# Reading a nanobody interface, mutation by mutation

The target is a WYL domain-containing protein from Desmospora, possibly just one domain of it.

Target sequence: MIDETLRQAIRQEVPVQMIYLDQKGCITQRWVRVQSISRADILVYCLHKRAYRRFKRERVLAAALEDWSFSRCGMTGSTGMIGVD

Starting nanobody (VHH): QVKLEESGGGSVQTGGSLRLTCAASGRTSSIATMGWFRQAPGKEREFVSGINRNLVILGYADSVKGRFTISRDNAKNTVDLQMNSLKPEDTAIYYCAASKFTIRGGLEFLYKYWGQGTQVTVSS

Modelled complex:
């Protein structure tokens, strides 16, 4: 479910707004580019912090593609995809 | 950018059934999750059920499990709530809500779009 959204973000090369439950129990919002997904973690580039971070997959509460829109036709001949989901 | 309209509310006797429908219009491609919330008189609004675009159900409130069924039609941009075996405590305003987020649970603050609500009244 959330994993499918994260994989879609990788394929489409678009940022994700990620809602994350940190170890202190605080709900946080982060804007990230997802680099890879492993069994337990995701590797992301945090857009505001300009740094790579690892987050626990089980702690990701929600995800949204930032550029989800039909008006944003992908680049011709690129890794971008249109109209997925 | 997204408009939600509920229909199907009304009055019914205990043990009866109602089917609520929520229709989304406008920029519906941005909607990942749709759900139902309800607010009974004097109580806080509570999550009833939700369903994502992949038709995965987020769950049901304990008080409605086994009696209510959520379903979604992506082609029509609708979500339905079939309510069976209704009880007086199901009396509430039922709200359709939608979110751009794919959500693991019923996190109300993530639902940006809301319908006006539809009254369901269950009499003895």

The site combines the target's N-terminal M1 and neighbouring helix with strand residues Q17, I19 and I27 and much of the stretch from R57 to E66. Numbering is sequential along each chain rather than by an antibody scheme.

Every verdict on binding here, like every structure, is computed rather than measured. Each design mutates the baseline, the best nanobody so far, in its binding loops, CDR1 to CDR3.

## 1. R53I+N54D+L58K

In CDR2, N54 hydrogen-bonds to target E4, while R53 and L58 make no lasting contact. What does changing all three do?

Prediction: The design ranks worse. The bond to E4 disappears, although binder I57 now meets target M1. Aspartate may repel the acidic E4, but its effect is not isolated.

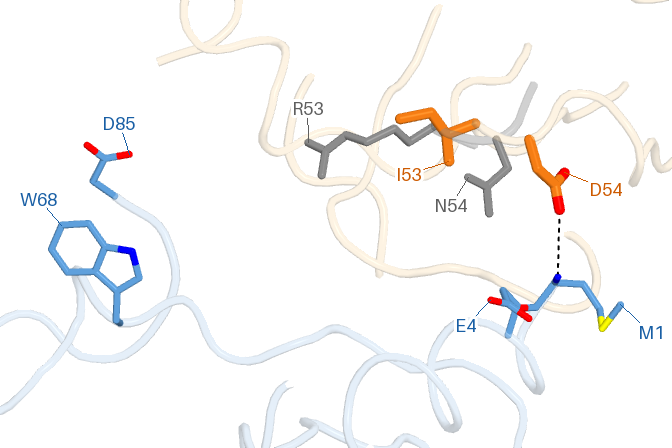
N54D and R53I near target M1, E4, W68 and D85, with old side chains gray, new ones orange and target residues blue. Throughout, dashed lines are the polar contacts of just the one model drawn; some don't hold up in repeat predictions, and the text doesn't count them.

## 2. S29P

S29, in CDR1, has no consistent partner on the target. Does a rigid proline matter here?

Prediction: The rank is about the same, so serine stays. Proline finds no partner either.

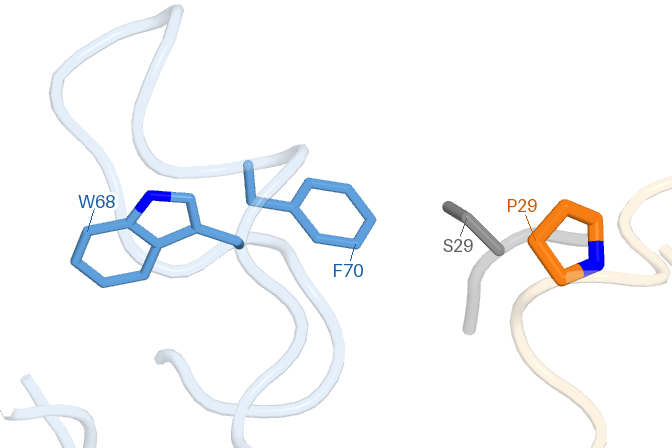
S29P with target W68 and F70.

## 3. F101M

In CDR3, F101 nestles against target Q17, I19, A62, A63 and A64. How does methionine fare in its place?

Prediction: It ranks far worse, with no reliable binding arrangement. A flexible chain probably cannot cover this largely nonpolar patch as a flat ring does.

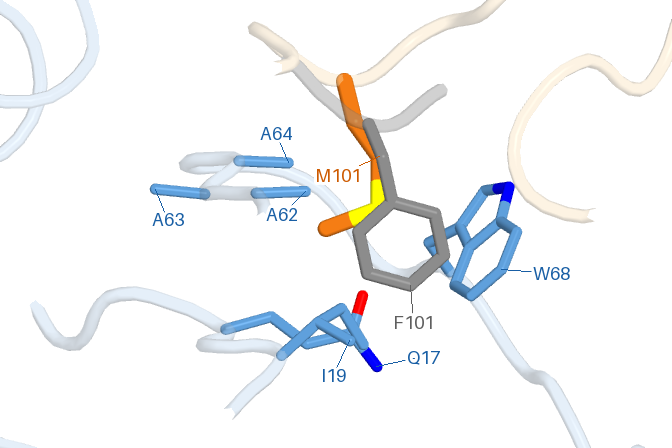
F101M with target Q17, I19, A62, A63, A64 and W68.

## 4. N52D+R53K+F101I

N52 grazes target M1, R53 has no regular partner, and F101 covers the target's strands. What follows from mutating them together?

Prediction: The design ranks far worse, and its placement is uncertain. Given F101M, losing the ring is the likeliest cause, though the other mutations may contribute.

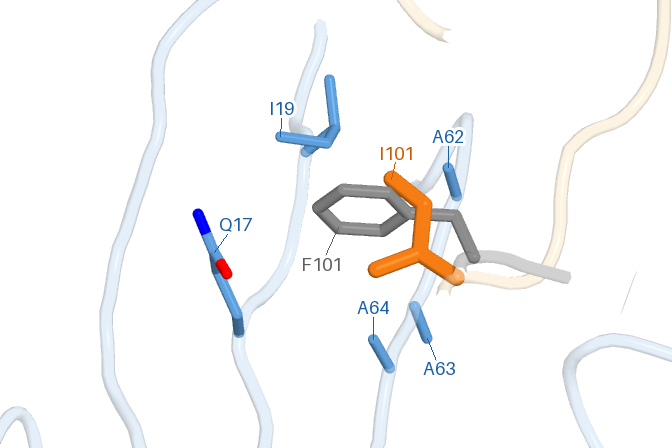
F101I overlaid on the baseline pose, with target Q17, I19 and A62 to A64.

## 5. S29H

Would histidine make a difference where S29 leaves the target alone?

Prediction: The rank hardly moves, and the baseline stands. The larger side chain gains no lasting contact.

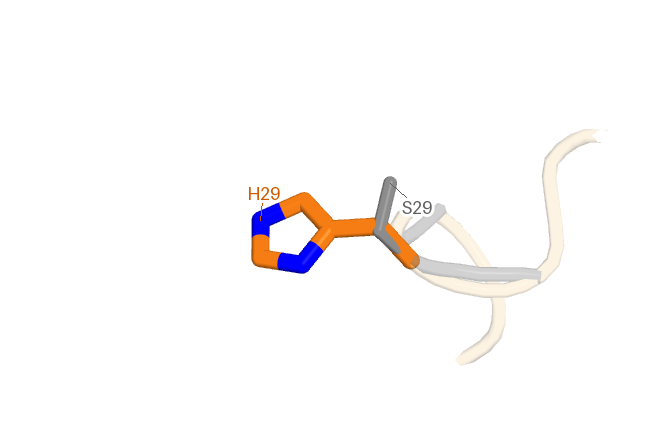
S29H, with the old binder overlaid on the new pose and no target residue close enough to draw.

## 6. S29G

What if the unengaged S29 loses its side chain altogether?

Prediction: This design ranks about level and is not kept. Glycine also stays unengaged, suggesting that the position lies outside the interface.

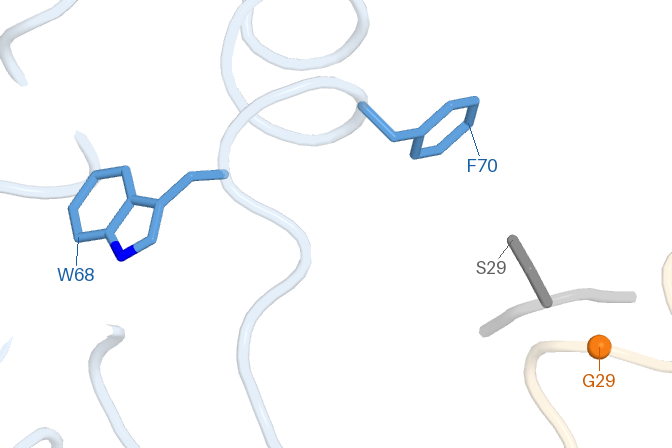
S29G with target W68 and F70.

## 7. R27S+K100Q+I103P

K100 hydrogen-bonds to target Q17 and rests on A64. Binder I103 brushes target M1, L61 and A62, while binder R27 has no stable contact. How does this trio of mutations fare?

Prediction: It ranks far worse, leaving no dependable model of the complex. Proline could distort CDR3 between residues that bond to the target's backbone, but the lost positive charges could also matter.

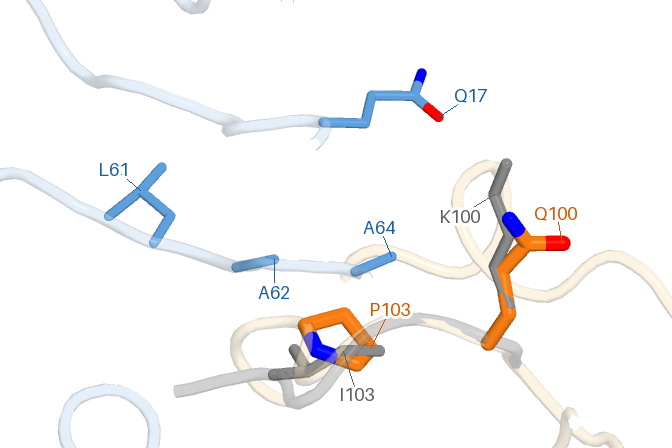
K100Q and I103P overlaid on the baseline pose, with target Q17, L61, A62 and A64.

## 8. T102F+E108A+L110A

T102 touches target M1 and I2, hydrogen-bonds to T5 and pairs backbones with A63. Binder L110 leans on target I19, and binder E108 is unengaged. What happens with a ring and two alanines?

Prediction: The result ranks worse. F102 keeps the M1 contact and backbone pairing but loses I2 and T5. A110 scarcely reaches I19, which binder F109 now contacts, and binder N54 loses its bond to target E4. Both the small polar threonine and leucine's bulk may be missed.

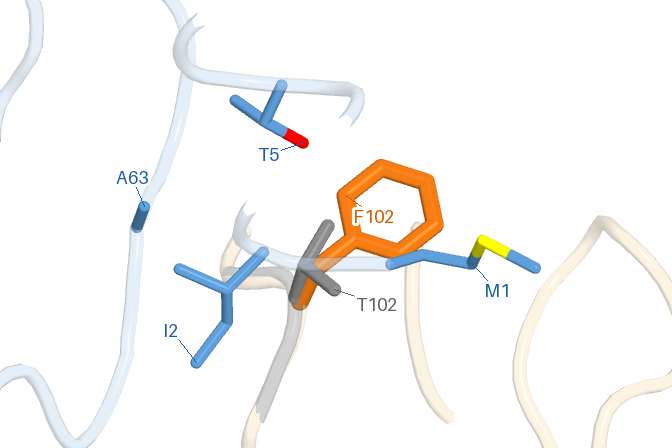
T102F with target M1, I2, T5 and A63.

## 9. K100L

K100 bonds to target Q17 and lies against A64. What does a nonpolar leucine do there?

Prediction: Leucine ranks worse. It contacts target W68 instead, and binder F101 and K112 also reach W68. This new packing apparently cannot replace a long hydrogen-bond donor.

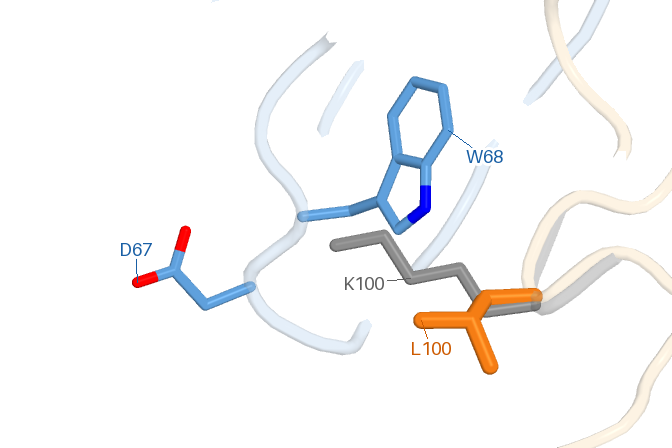
K100L with target D67 and W68, the old binder overlaid on the new pose.

## 10. L110M

L110 sits against target I19. How does the unbranched methionine compare?

Prediction: It ranks worse. M110 still meets I19, while binder N54 loses its bond to target E4. The local contacts do not explain the drop.

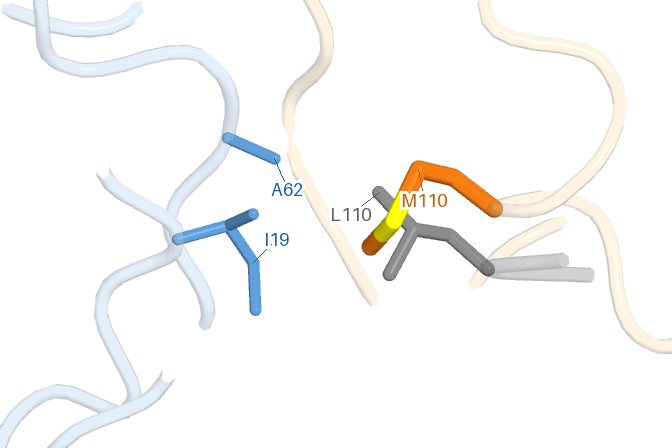
L110M with target I19 and A62.

## 11. S29I+I103V+F109A

S29 is unengaged, I103 skims target M1, L61 and A62, and binder F109 covers target I27. Where does this combination land?

Prediction: It ranks far worse and cannot be placed with confidence. Removing the ring from I27 is a plausible cause, though F109A is not tested alone.

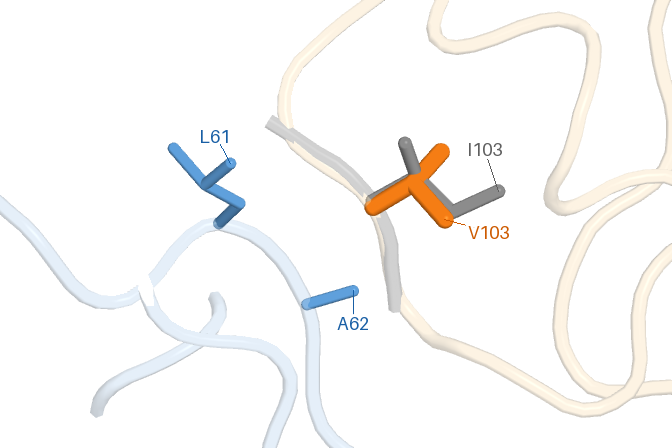
I103V with target L61 and A62.

## 12. N54Y+I103K+R104G

N54 bonds to target E4, and binder I103 makes only glancing contacts. Binder R104 lies along target I2 and L61, hydrogen-bonds to the backbone of R57 and V60, and pairs backbones with L61. What comes of replacing all three?

Prediction: The design ranks far worse, and no trustworthy pose emerges. Glycine probably removes an anchor and loosens the loop, although the other mutations may share the blame.

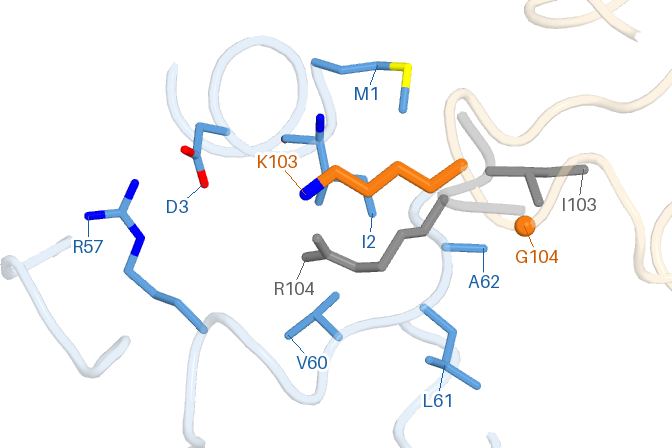
R104G and I103K overlaid on the baseline pose, with target residues including I2, R57, V60 and L61.

## 13. I103L

I103 lightly touches target M1, L61 and A62. Does moving its branch point matter?

Prediction: The rank is essentially unchanged, and isoleucine stays. Leucine only grazes target I2, L61 and A62, which suggests a loose fit for either shape.

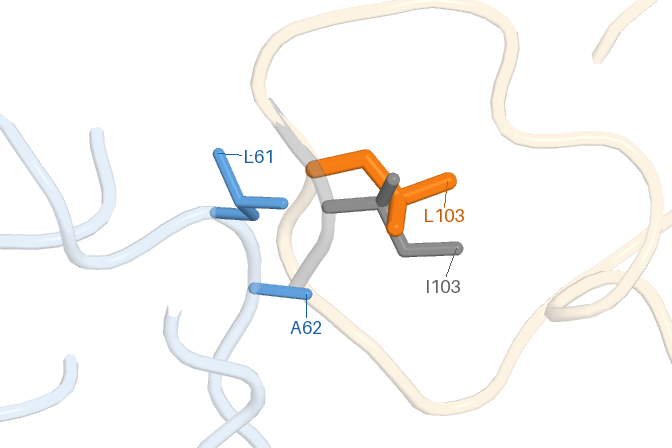
I103L with target L61 and A62.

## 14. R104K

R104 stretches across target I2 and L61 to the backbone of R57 and V60. How does lysine compare?

Prediction: The two rank about equally, so arginine remains. Lysine preserves the packing and backbone pairing, bonding to the backbone of target E58 and V60. Either long, positive side chain seems able to serve these backbone oxygens.

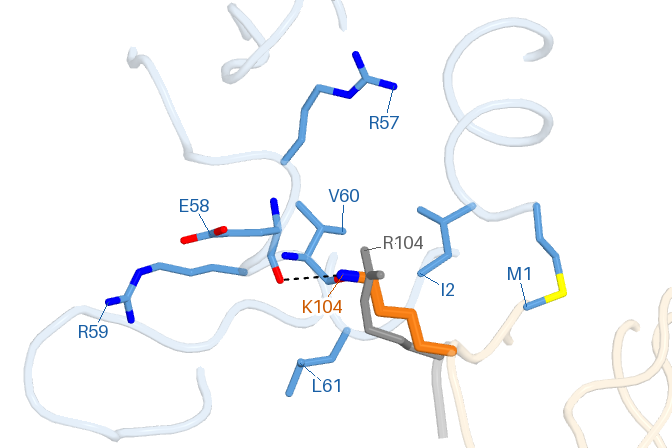
R104K with target M1, I2 and R57 to L61.

## 15. N52D+N54Q+K100R

N52 brushes target M1, N54 bonds to target E4, and K100 contacts target Q17 and A64. What do three related side chains do?

Prediction: The design ranks better and becomes the baseline. D52 hydrogen-bonds to the backbone of M1, while Q54 only skims M1 and E4. R100 keeps lysine's contacts and adds a bond to the backbone of target L65, plausibly through its broader donor group. The new bonds may explain the gain, but no single mutation can claim it.

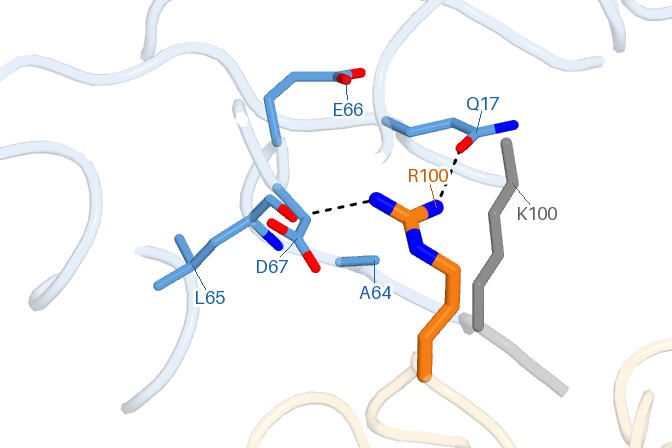
K100R with target Q17 and A64 to D67.

## 16. V56F

V56, in CDR2, rests on target M1. What does a larger, aromatic side chain do?

Prediction: Phenylalanine ranks better and is carried forward. The partner is still M1, so the ring may simply offer methionine more nonpolar surface.

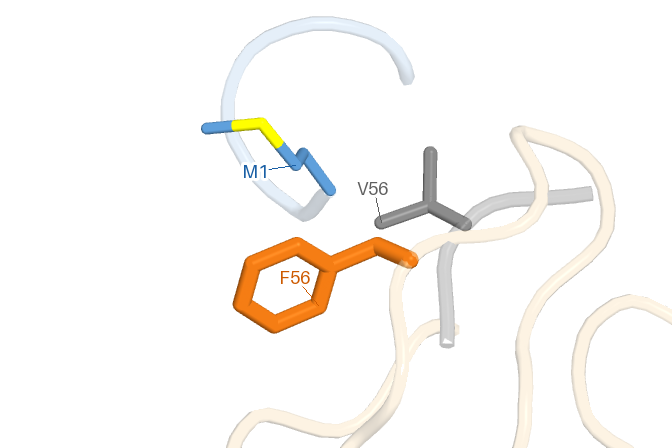
V56F with target M1.

## 17. I103L

In this baseline, I103 grazes target I2, L61 and A62. How does leucine fare in this setting?

Prediction: It ranks about the same, with the same light contacts, and is not adopted.

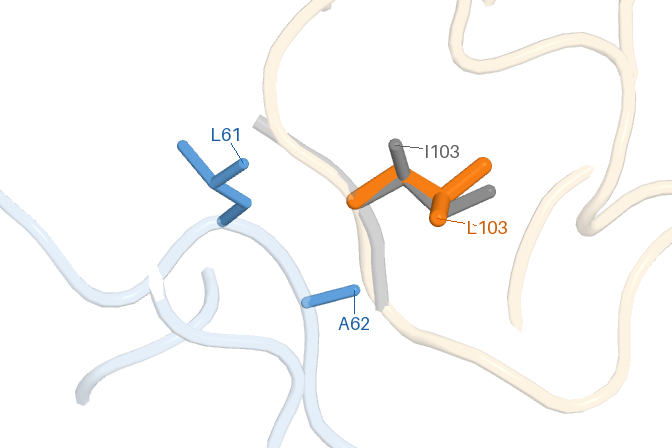
I103L beside target L61 and A62.

## What the target wants

The best design is number 16, carrying N52D+N54Q+V56F+K100R. It ranks far better than the start, and its predicted interface is confident.

Final sequence: QVKLEESGGGSVQTGGSLRLTCAASGRTSSIATMGWFRQAPGKEREFVSGIDRQLFILGYADSVKGRFTISRDNAKNTVDLQMNSLKPEDTAIYYCAASRFTIRGGLEFLYKYWGQGTQVTVSS

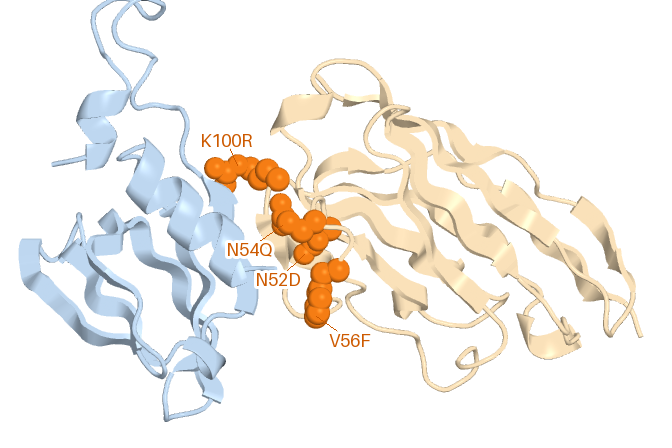
The final complex, with the target pale blue, the binder pale orange and side chains changed from the start as orange spheres.

The predictions favor a CDR3 that pairs its backbone with target A63 and L61 through binder positions 102 and 104. They favor an aromatic ring at 101 over the target's strands, and arginine or lysine at 104 reaching backbone oxygens. Leucine at 110 suits target I19. Threonine at 102, bonding to target T5, and phenylalanine at 109, on target I27, also look worth keeping, though that evidence comes from combined mutations.

Around this core, the favored binder has arginine at 100, which in the final model bonds to target Q17 and L65 and forms a salt bridge with E66. Its CDR2 surrounds target M1, with D52 and Q54 bonding to that residue's backbone and F56 lying against it.

The predictions argue against methionine at 101 or 110 and leucine at 100. Less certainly, they disfavor isoleucine at 101, aspartate at 54, proline at 103 and glycine at 104. The single mutations at 29, and leucine at 103, make little predicted difference.